# Fitting a nanobody to an acidic, partly hydrophobic surface

How does a binder grip a surface where acidic side chains lie among aromatic rings and leucines? Covering nonpolar groups is usually favorable, but pulling a carboxylate out of water is costly unless it gains a polar partner. That is the problem posed by a site of helices and loops on the target, a protein from Alteromonadaceae annotated as Twin-arginine translocation pathway signal. Every structure and binding outcome here is computed, and none comes from measurement.

The target, possibly one domain of the protein: MERRALLKLIATATGAGLVCSPAMAVWEEQAPLTTVAQSGLSDATVALITELCETVLPRTDTPGAKDAGLPTFFIGMMREGYTAEQQKLMEAGFADVDARAKNQYGKLFVSLNNKQKTELASALDTEALAFNNGESTGWDGSDYEGLPHYFTLYKQLMIFGFFTSKVGGTQVLRHVDIPGDYRDIEYKKGDKAWMTVWPL

The starting nanobody: EVQLVESGGGLVQPGGSLRLSCAASGFVISVYSMHWVRQAPGKGLEWIGRIDRLDITKYAPSLKSLVTISRDNSKNTLYLQMNSLRAEDTATYYCVRDTYTAEGPRSYHWGQGTTVTVSS

This is the structural model for those sequences.
Amino acid sequence: MERRALLKLIATATGAGLVCSPAMAVWEEQAPLTTVAQSGLSDATVALITELCETVLPRTDTPGAKDAGLPTFFIGMMREGYTAEQQKLMEAGFADVDARAKNQYGKLFVSLNNKQKTELASALDTEALAFNNGESTGWDGSDYEGLPHYFTLYKQLMIFGFFTSKVGGTQVLRHVDIPGDYRDIEYKKGDKAWMTVWPL
Amino acid sequence: EVQLVESGGGLVQPGGSLRLSCAASGFVISVYSMHWVRQAPGKGLEWIGRIDRLDITKYAPSLKSLVTISRDNSKNTLYLQMNSLRAEDTATYYCVRDTYTAEGPRSYHWGQGTTVTVSS
Repeated sequence: MERRALLKLIATATGAGLVCSPAMAVWEEQAPLTTVAQSGLSDATVALITELCETVLPRTDTPGAKDAGLPTFFIGMMREGYTAEQQKLMEAGFADVDARAKNQYGKLFVSLNNKQKTELASALDTEALAFNNGESTGWDGSDYEGLPHYFTLYKQLMIFGFFTSKVGGTQVLRHVDIPGDYRDIEYKKGDKAWMTVWPL
Repeated sequence: EVQLVESGGGLVQPGGSLRLSCAASGFVISVYSMHWVRQAPGKGLEWIGRIDRLDITKYAPSLKSLVTISRDNSKNTLYLQMNSLRAEDTATYYCVRDTYTAEGPRSYHWGQGTTVTVSS
């Protein structure tokens, strides 16, 4: 898949202009070198990231996030390809996911069943989309400035990592010709595997 | 349940200082913009200021030199420091989470408020 086509897919999926991540700028040049052990993340946080990746990109009749090694890629790229401010927001977001899980279901995210995980992730996605739509009328009339919602950062990295992986890129991704104008993309209704990845 | 509980209000003399606290539960305050808003008796709502997810603050121009918003992420607590208080600062003070929901546009989650009375 061409870089431009993938980046347009990511922007559409998140309802936002692309967050300029160094990882996305150089995605063809290297995999991250930082291992899970070198990341400094707790085992609990690693488990959370793993389950969150699989919730966003589940195994169906096609491979999911775990099959593609996405959690390891996510962790390494978060450390290597994101600014200190972006990493701080992403890590606060992991705590927030569990705070929400406890508030809504009385359990940590990893302990939720698949329906509950999907409900929570979908609510976060809807919140992130609303945030990114630039509802700019706060009491001071200002637009949002700075970083997108933390879930936007997650989803963009997850889609990027999954569809640049061997498994995701060769077994799951359907090619969409994007001839430099996004309006020329034909959406084919009824592509179940493509829709499963896309709507979340 | 998402909760915001303000505290630290009370009676203070003109020229005095006061620090209000807002303890949050059910979410992490550093992933949202947080606001302070007040309502004087018989008056409308007045926005005081906000702190964003990068700890950048913005204040109502008339209050900029008199107030400071901060938060302690380890305690999940928002603060409002107020100085040089005057009788017109008598109000109920609210901590507000700026949220976007699955139900639609931008929304706000409000605390119960804490009352500040500035009187001789």

Residues are numbered sequentially along each chain, not by an antibody scheme. The nanobody meets the target through its framework and its three binding loops, CDR1, CDR2 and CDR3. Each step makes one or two swaps in the baseline, the best design so far.

## Step 1: R53L

What happens when an arginine in CDR2 becomes leucine?

Result: Predicted binding is reduced. R53 lies against target L89, F131 and L147 and hydrogen-bonds to the backbone of target L147 and P148. Leucine cannot make those bonds, which may explain the loss, although the variant has no reliable placement. R53 stays.

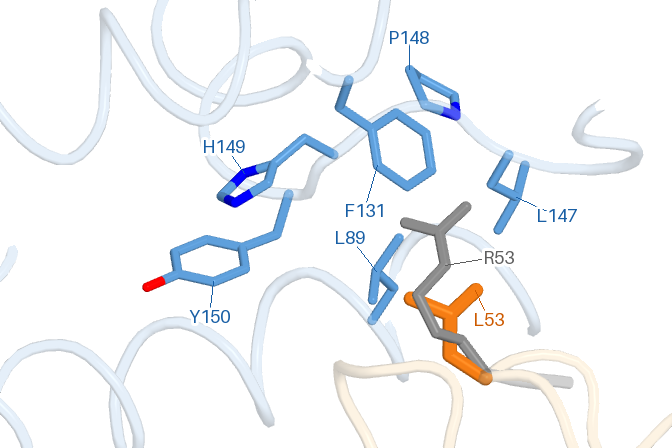
R53L overlaid on the earlier pose, with the old side chain gray, the new one orange, and target residues including L89, F131, L147 and P148 blue. In every panel, a dashed line is a polar contact in that particular model; the discussion ignores those that don't recur across predictions.

## Step 2: S33P

How does proline fare in place of a CDR1 serine?

Result: The modelled interaction gets stronger. S33 has no consistent partner, whereas P33 rests against target Y144. Proline's ring suits an aromatic neighbor, and its restricted backbone may also steady the loop. S33P joins the baseline.

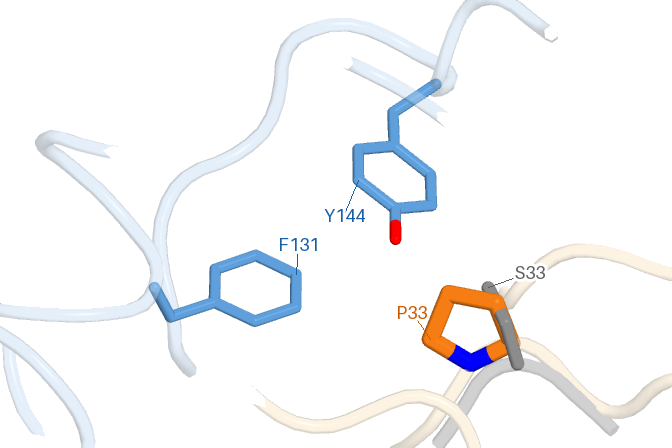
S33P with target F131 and Y144.

## Step 3: Y32D

What if the neighboring CDR1 tyrosine becomes aspartate?

Result: The swap is predicted to destabilize the complex greatly. Y32 hydrogen-bonds to target R100 and E127 and also leans on the latter. The variant cannot be placed with confidence, but aspartate probably falls short of these partners while bringing negative charge toward the glutamate. Y32 is retained.

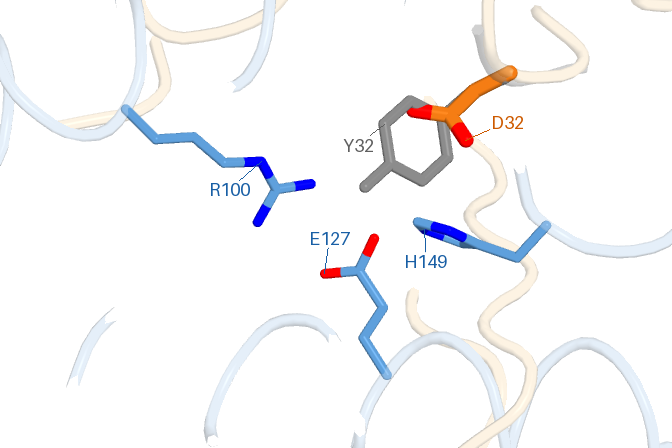
Y32D overlaid on the earlier pose, with target R100, E127 and H149.

## Step 4: D98E

Does lengthening a CDR3 aspartate by one carbon matter?

Result: The predicted effect is negative. D98 hydrogen-bonds to target Y144, while E98 loses that bond and only grazes target G138. The charge is the same, so geometry is the likely cause. The baseline keeps D98.

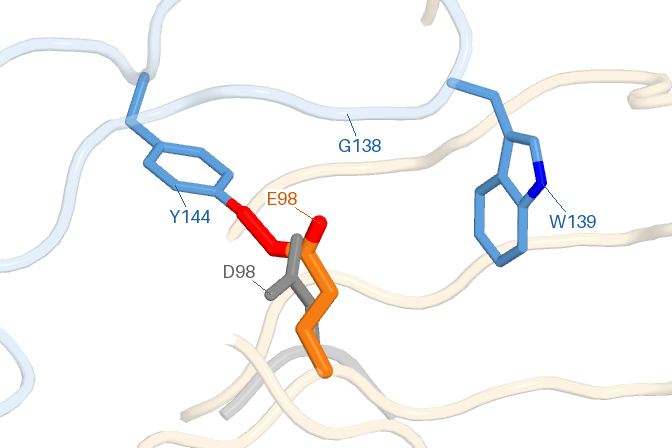
D98E with target G138, W139 and Y144.

## Step 5: G26S and Y108F

What follows when a CDR1 glycine becomes serine and a CDR3 tyrosine loses its hydroxyl?

Result: The modelled interaction gets weaker. G26 brushes target A99, R100 and N103, and Y108 sits against target W139. With no dependable model of the variant, the contacts cannot say which swap is responsible. Neither is kept.

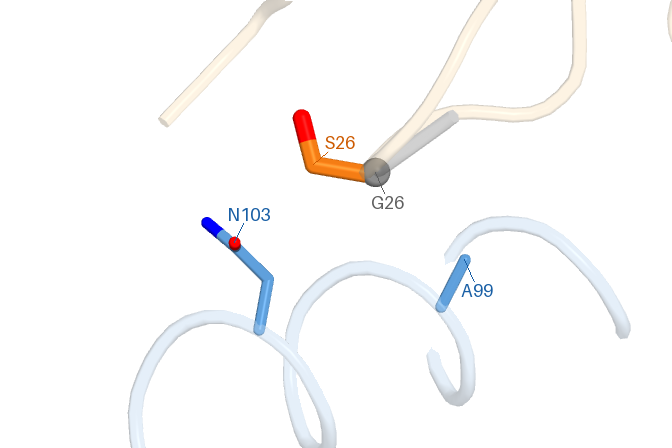
G26S with target A99 and N103.

## Step 6: D55G

What comes of trading a CDR2 aspartate for glycine?

Result: Predicted binding is essentially unchanged. D55 forms a salt bridge with target K88, and G55 has no lasting contact. The bridge may be worth little, as is common when water competes for both charges. The baseline stays as it is.

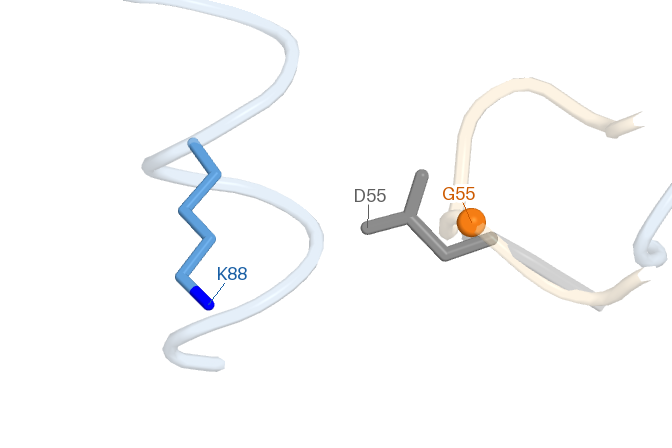
D55G with target K88.

## Step 7: G104D

And the reverse exchange, glycine to aspartate, in CDR3?

Result: Predicted binding is improved. Neither residue contacts the target steadily, so the effect appears indirect, perhaps through loop shape. Binder Y100 gains a hydrogen bond to target E145 while leaving target A130, and binder P105 settles against target W139. G104D is carried forward.

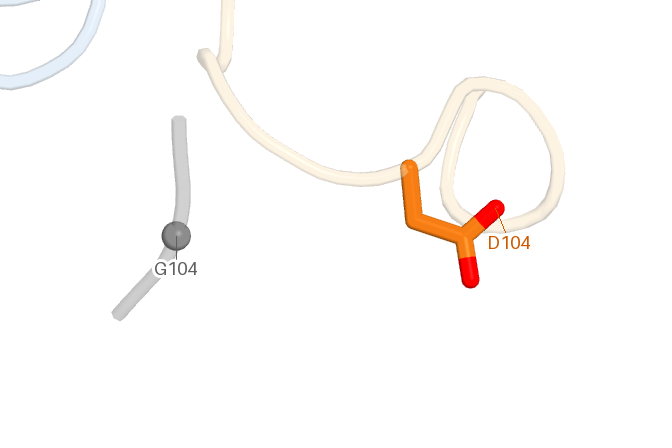
G104D with the earlier binder overlaid on the new pose and no target residue near enough to draw.

## Step 8: F27Y and R53W

How do tyrosine in CDR1 and tryptophan in CDR2 do together?

Result: Predicted binding is sharply reduced. F27 only skims target D96 and A99, but R53 now has a salt bridge with target E145 alongside its backbone bonds. Tryptophan cannot supply that charge. This is a plausible cause, though the swaps are not separated and the variant's position is uncertain. Both are dropped.

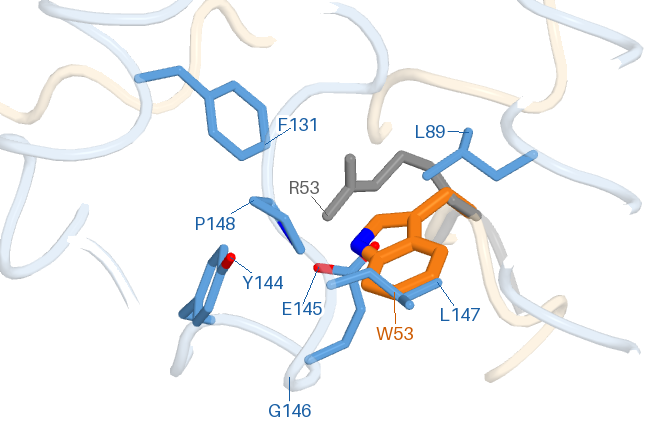
R53W overlaid on the earlier pose, with target residues including F131, E145 and L147.

## Step 9: T99L

What does leucine do in place of a CDR3 threonine?

Result: The predicted effect is about neutral. T99 lightly touches target F131, whereas L99 lies against target E127. Meanwhile, binder R53 loses its packing with target E145, so gain and loss may cancel. T99 remains.

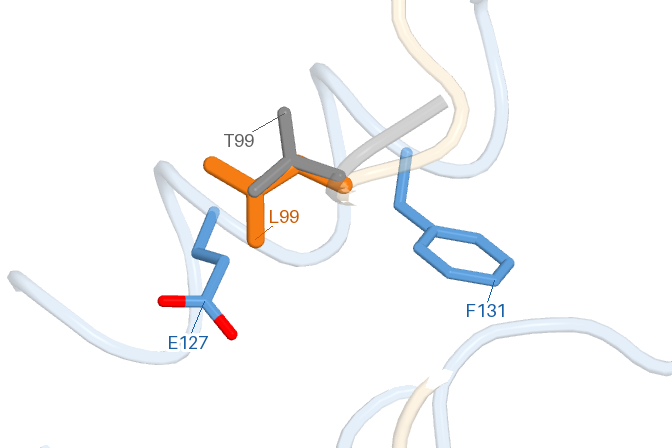
T99L with target E127 and F131.

## Step 10: R53E

What if the charge at CDR2 position 53 is reversed?

Result: The modelled interaction gets much weaker. No trustworthy arrangement emerges, but glutamate would face target E145 with a like charge, and its side chain cannot donate arginine's hydrogen bonds to the backbone of target L147 and P148. Arginine stays.

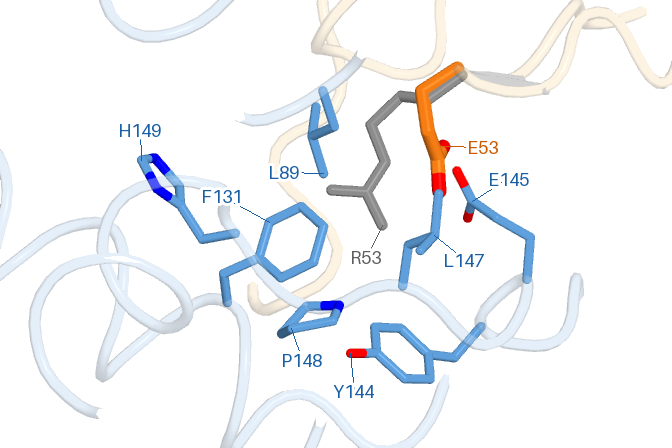
R53E overlaid on the earlier pose, with target residues including E145, L147 and P148.

## Step 11: L54H

How does histidine compare with leucine one position along CDR2?

Result: The predicted effect is strongly negative. L54 nestles against target E85 and L147. A flat, polar ring may suit this spot less than a branched hydrocarbon does, though the variant has no reliable pose to confirm it. L54 is kept.

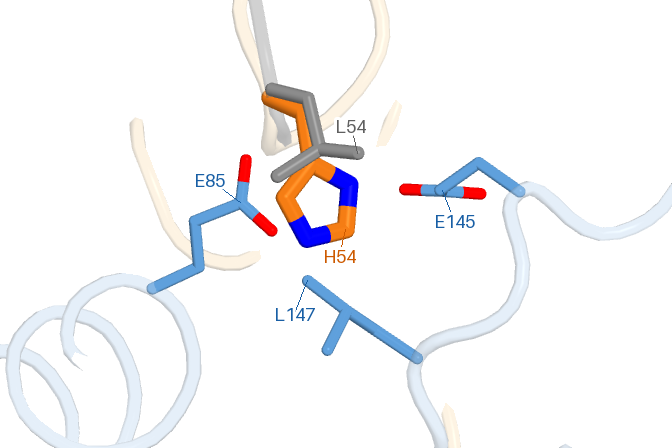
L54H overlaid on the earlier pose, with target E85, E145 and L147.

## Step 12: V31I

What difference does one extra carbon make to a CDR1 valine?

Result: Predicted binding is greatly reduced. V31 fits among target L89, A92, D96 and Y150, and I31 keeps all of these except L89. The space may be too tight for isoleucine, but so small a contact change hardly explains so large a loss. Valine remains.

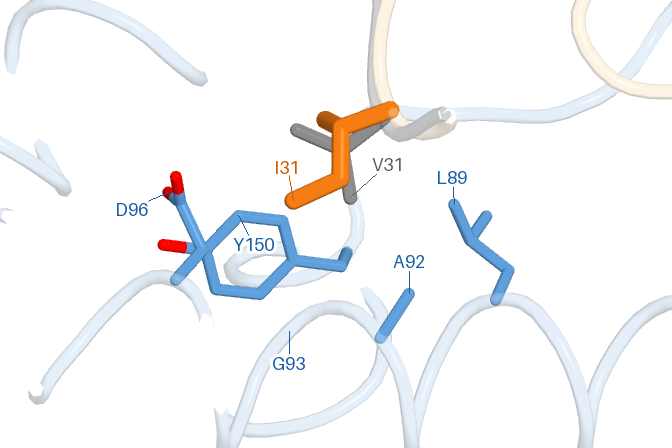
V31I with target L89, A92, G93, D96 and Y150.

## Step 13: I56N and A102R

What happens with asparagine in CDR2 and arginine in CDR3?

Result: The pair is predicted to stabilize the complex. A102 merely brushes target S136, while the longer, positive R102 forms a salt bridge with target E135. Binder position 56 has no steady partner before or after, and binder R50 loses its bridge to target D140. The new charge pair is a plausible contributor, but neither swap is tested alone. Both enter the baseline.

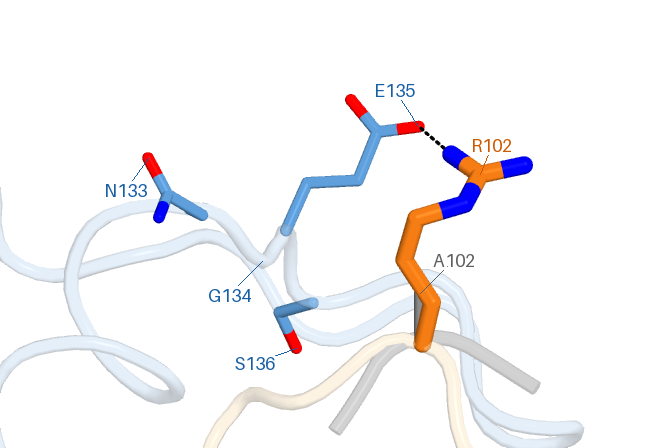
A102R with target N133, G134, E135 and S136.

## Step 14: T99Y and Y100F

What if CDR3 gains a tyrosine while the one beside it becomes phenylalanine?

Result: The modelled interaction becomes far weaker. Y100 touches target F131, Y144 and E145, hydrogen-bonds to that glutamate, and pairs backbone to backbone with target E135. F100 keeps only the aromatic contacts. Y99 meets target E127, and binder R50 regains its bridge to target D140. The lost hydrogen bonds may outweigh these gains, though either swap could be responsible. Neither is adopted.

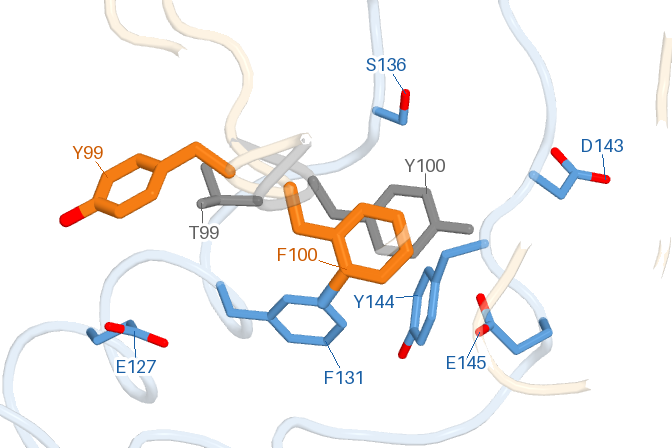
T99Y and Y100F with target residues including E127, F131, Y144 and E145.

## Step 15: D52H and T101F

How do histidine in CDR2 and phenylalanine in CDR3 fare?

Result: Together they are predicted to destabilize the complex severely. D52 sits against target E145 despite their like charges, and T101 rests on target A130. Removing the repulsion might seem helpful, but either ring could crowd its neighbors. The variant cannot be placed reliably, so the cause stays open. Both swaps are discarded.

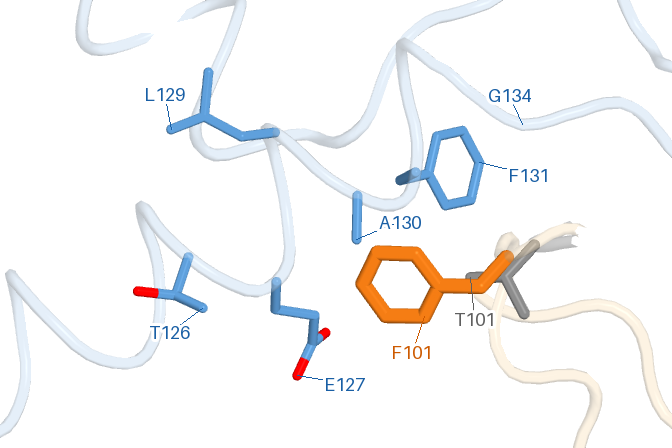
T101F overlaid on the earlier pose, with target residues including E127, A130 and F131.

## Step 16: F27R and L54S

What follows when hydrophobic residues in CDR1 and CDR2 become arginine and serine?

Result: Predicted binding falls steeply. F27 makes only glancing contact with target D96 and A99, while L54 lies against target E85, E145 and L147. Serine would offer less nonpolar surface, which fits step 11, but the arginine may also matter and no clear pose settles it. The baseline stands.

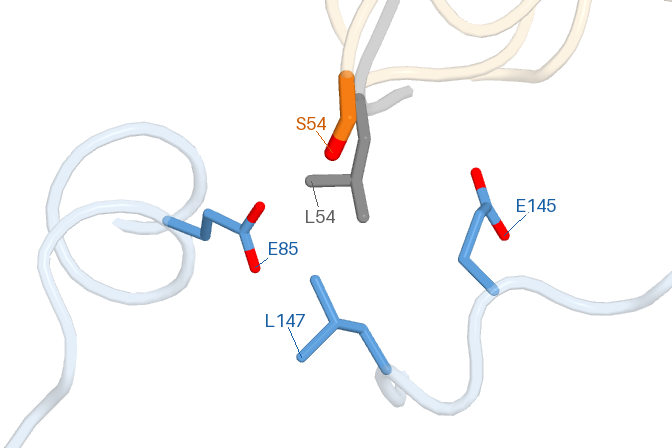
L54S overlaid on the earlier pose, with target E85, E145 and L147.

## Step 17: R50A and T99Y

What if a CDR2 arginine shrinks to alanine while a CDR3 threonine grows to tyrosine?

Result: The predicted effect is large and negative. R50 only grazes target S142 and D143, whereas A50 meets target Y144. Binder position 99 skims target F131 either way. Binder P33 and Y108 gain contacts with target Y144 and G138 respectively, and binder Y100 loses its packing with target E145. These shifts do not clearly explain the loss. T99Y also appears in step 14, but is never isolated. Neither swap is kept.

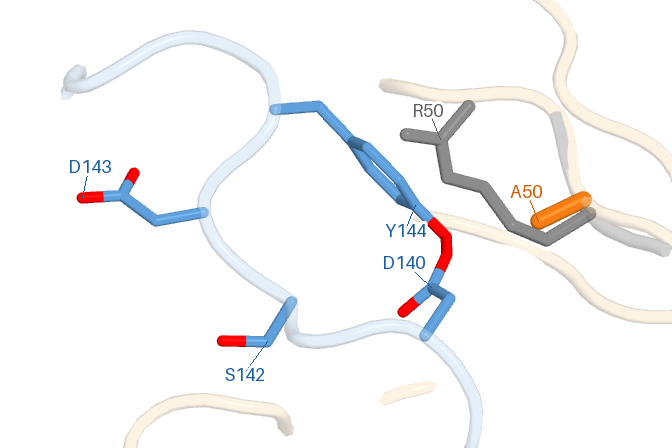
R50A with target D140, S142, D143 and Y144.

## The design with S33P, I56N, A102R and G104D

The baseline from step 13 is the best of the series, with predicted binding greatly improved over the start and a confidently modelled interface.

Its sequence: EVQLVESGGGLVQPGGSLRLSCAASGFVISVYPMHWVRQAPGKGLEWIGRIDRLDNTKYAPSLKSLVTISRDNSKNTLYLQMNSLRAEDTATYYCVRDTYTREDPRSYHWGQGTTVTVSS

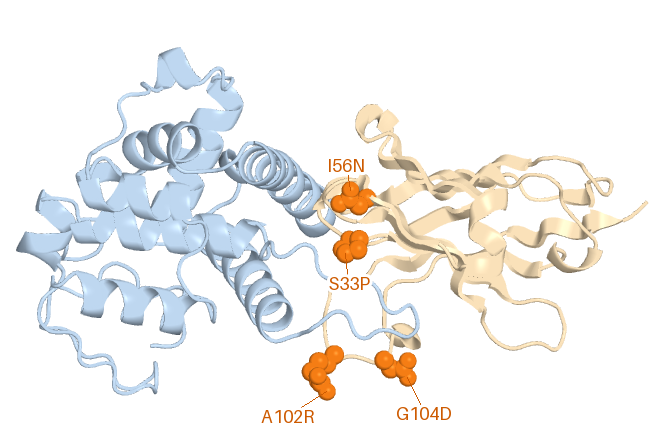
The whole final complex, with the target pale blue, the binder pale orange, and side chains that differ from the start as orange spheres.

## What this target wants from a binder

In CDR2, the predictions favor arginine at 53, which combines nonpolar contact, hydrogen bonds to the target backbone and a salt bridge with target E145. Beside it they favor leucine at 54, against target L147. In CDR1, they prefer a compact valine at 31, a tyrosine at 32 that reaches target R100 and E127, and proline over serine at 33.

In CDR3, the favored design has aspartates at 98 and 104, the latter apparently acting indirectly. Binder Y100 offers a ring to the target's aromatics and a hydrogen bond to target E145. Binder R102, introduced together with N56, pairs with target E135. Binder V37, W47, P105 and W110 give target W139 a nonpolar surround, though no swap tests them.

The predictions argue against replacing R53, putting an acid at 32 or a polar residue at 54, and assuming that one extra carbon is harmless at 31 or 98. Nor does every salt bridge count equally, since the one to target K88 appears dispensable. What the models mostly favor is close nonpolar fit, with polar groups at just the reach their partners need.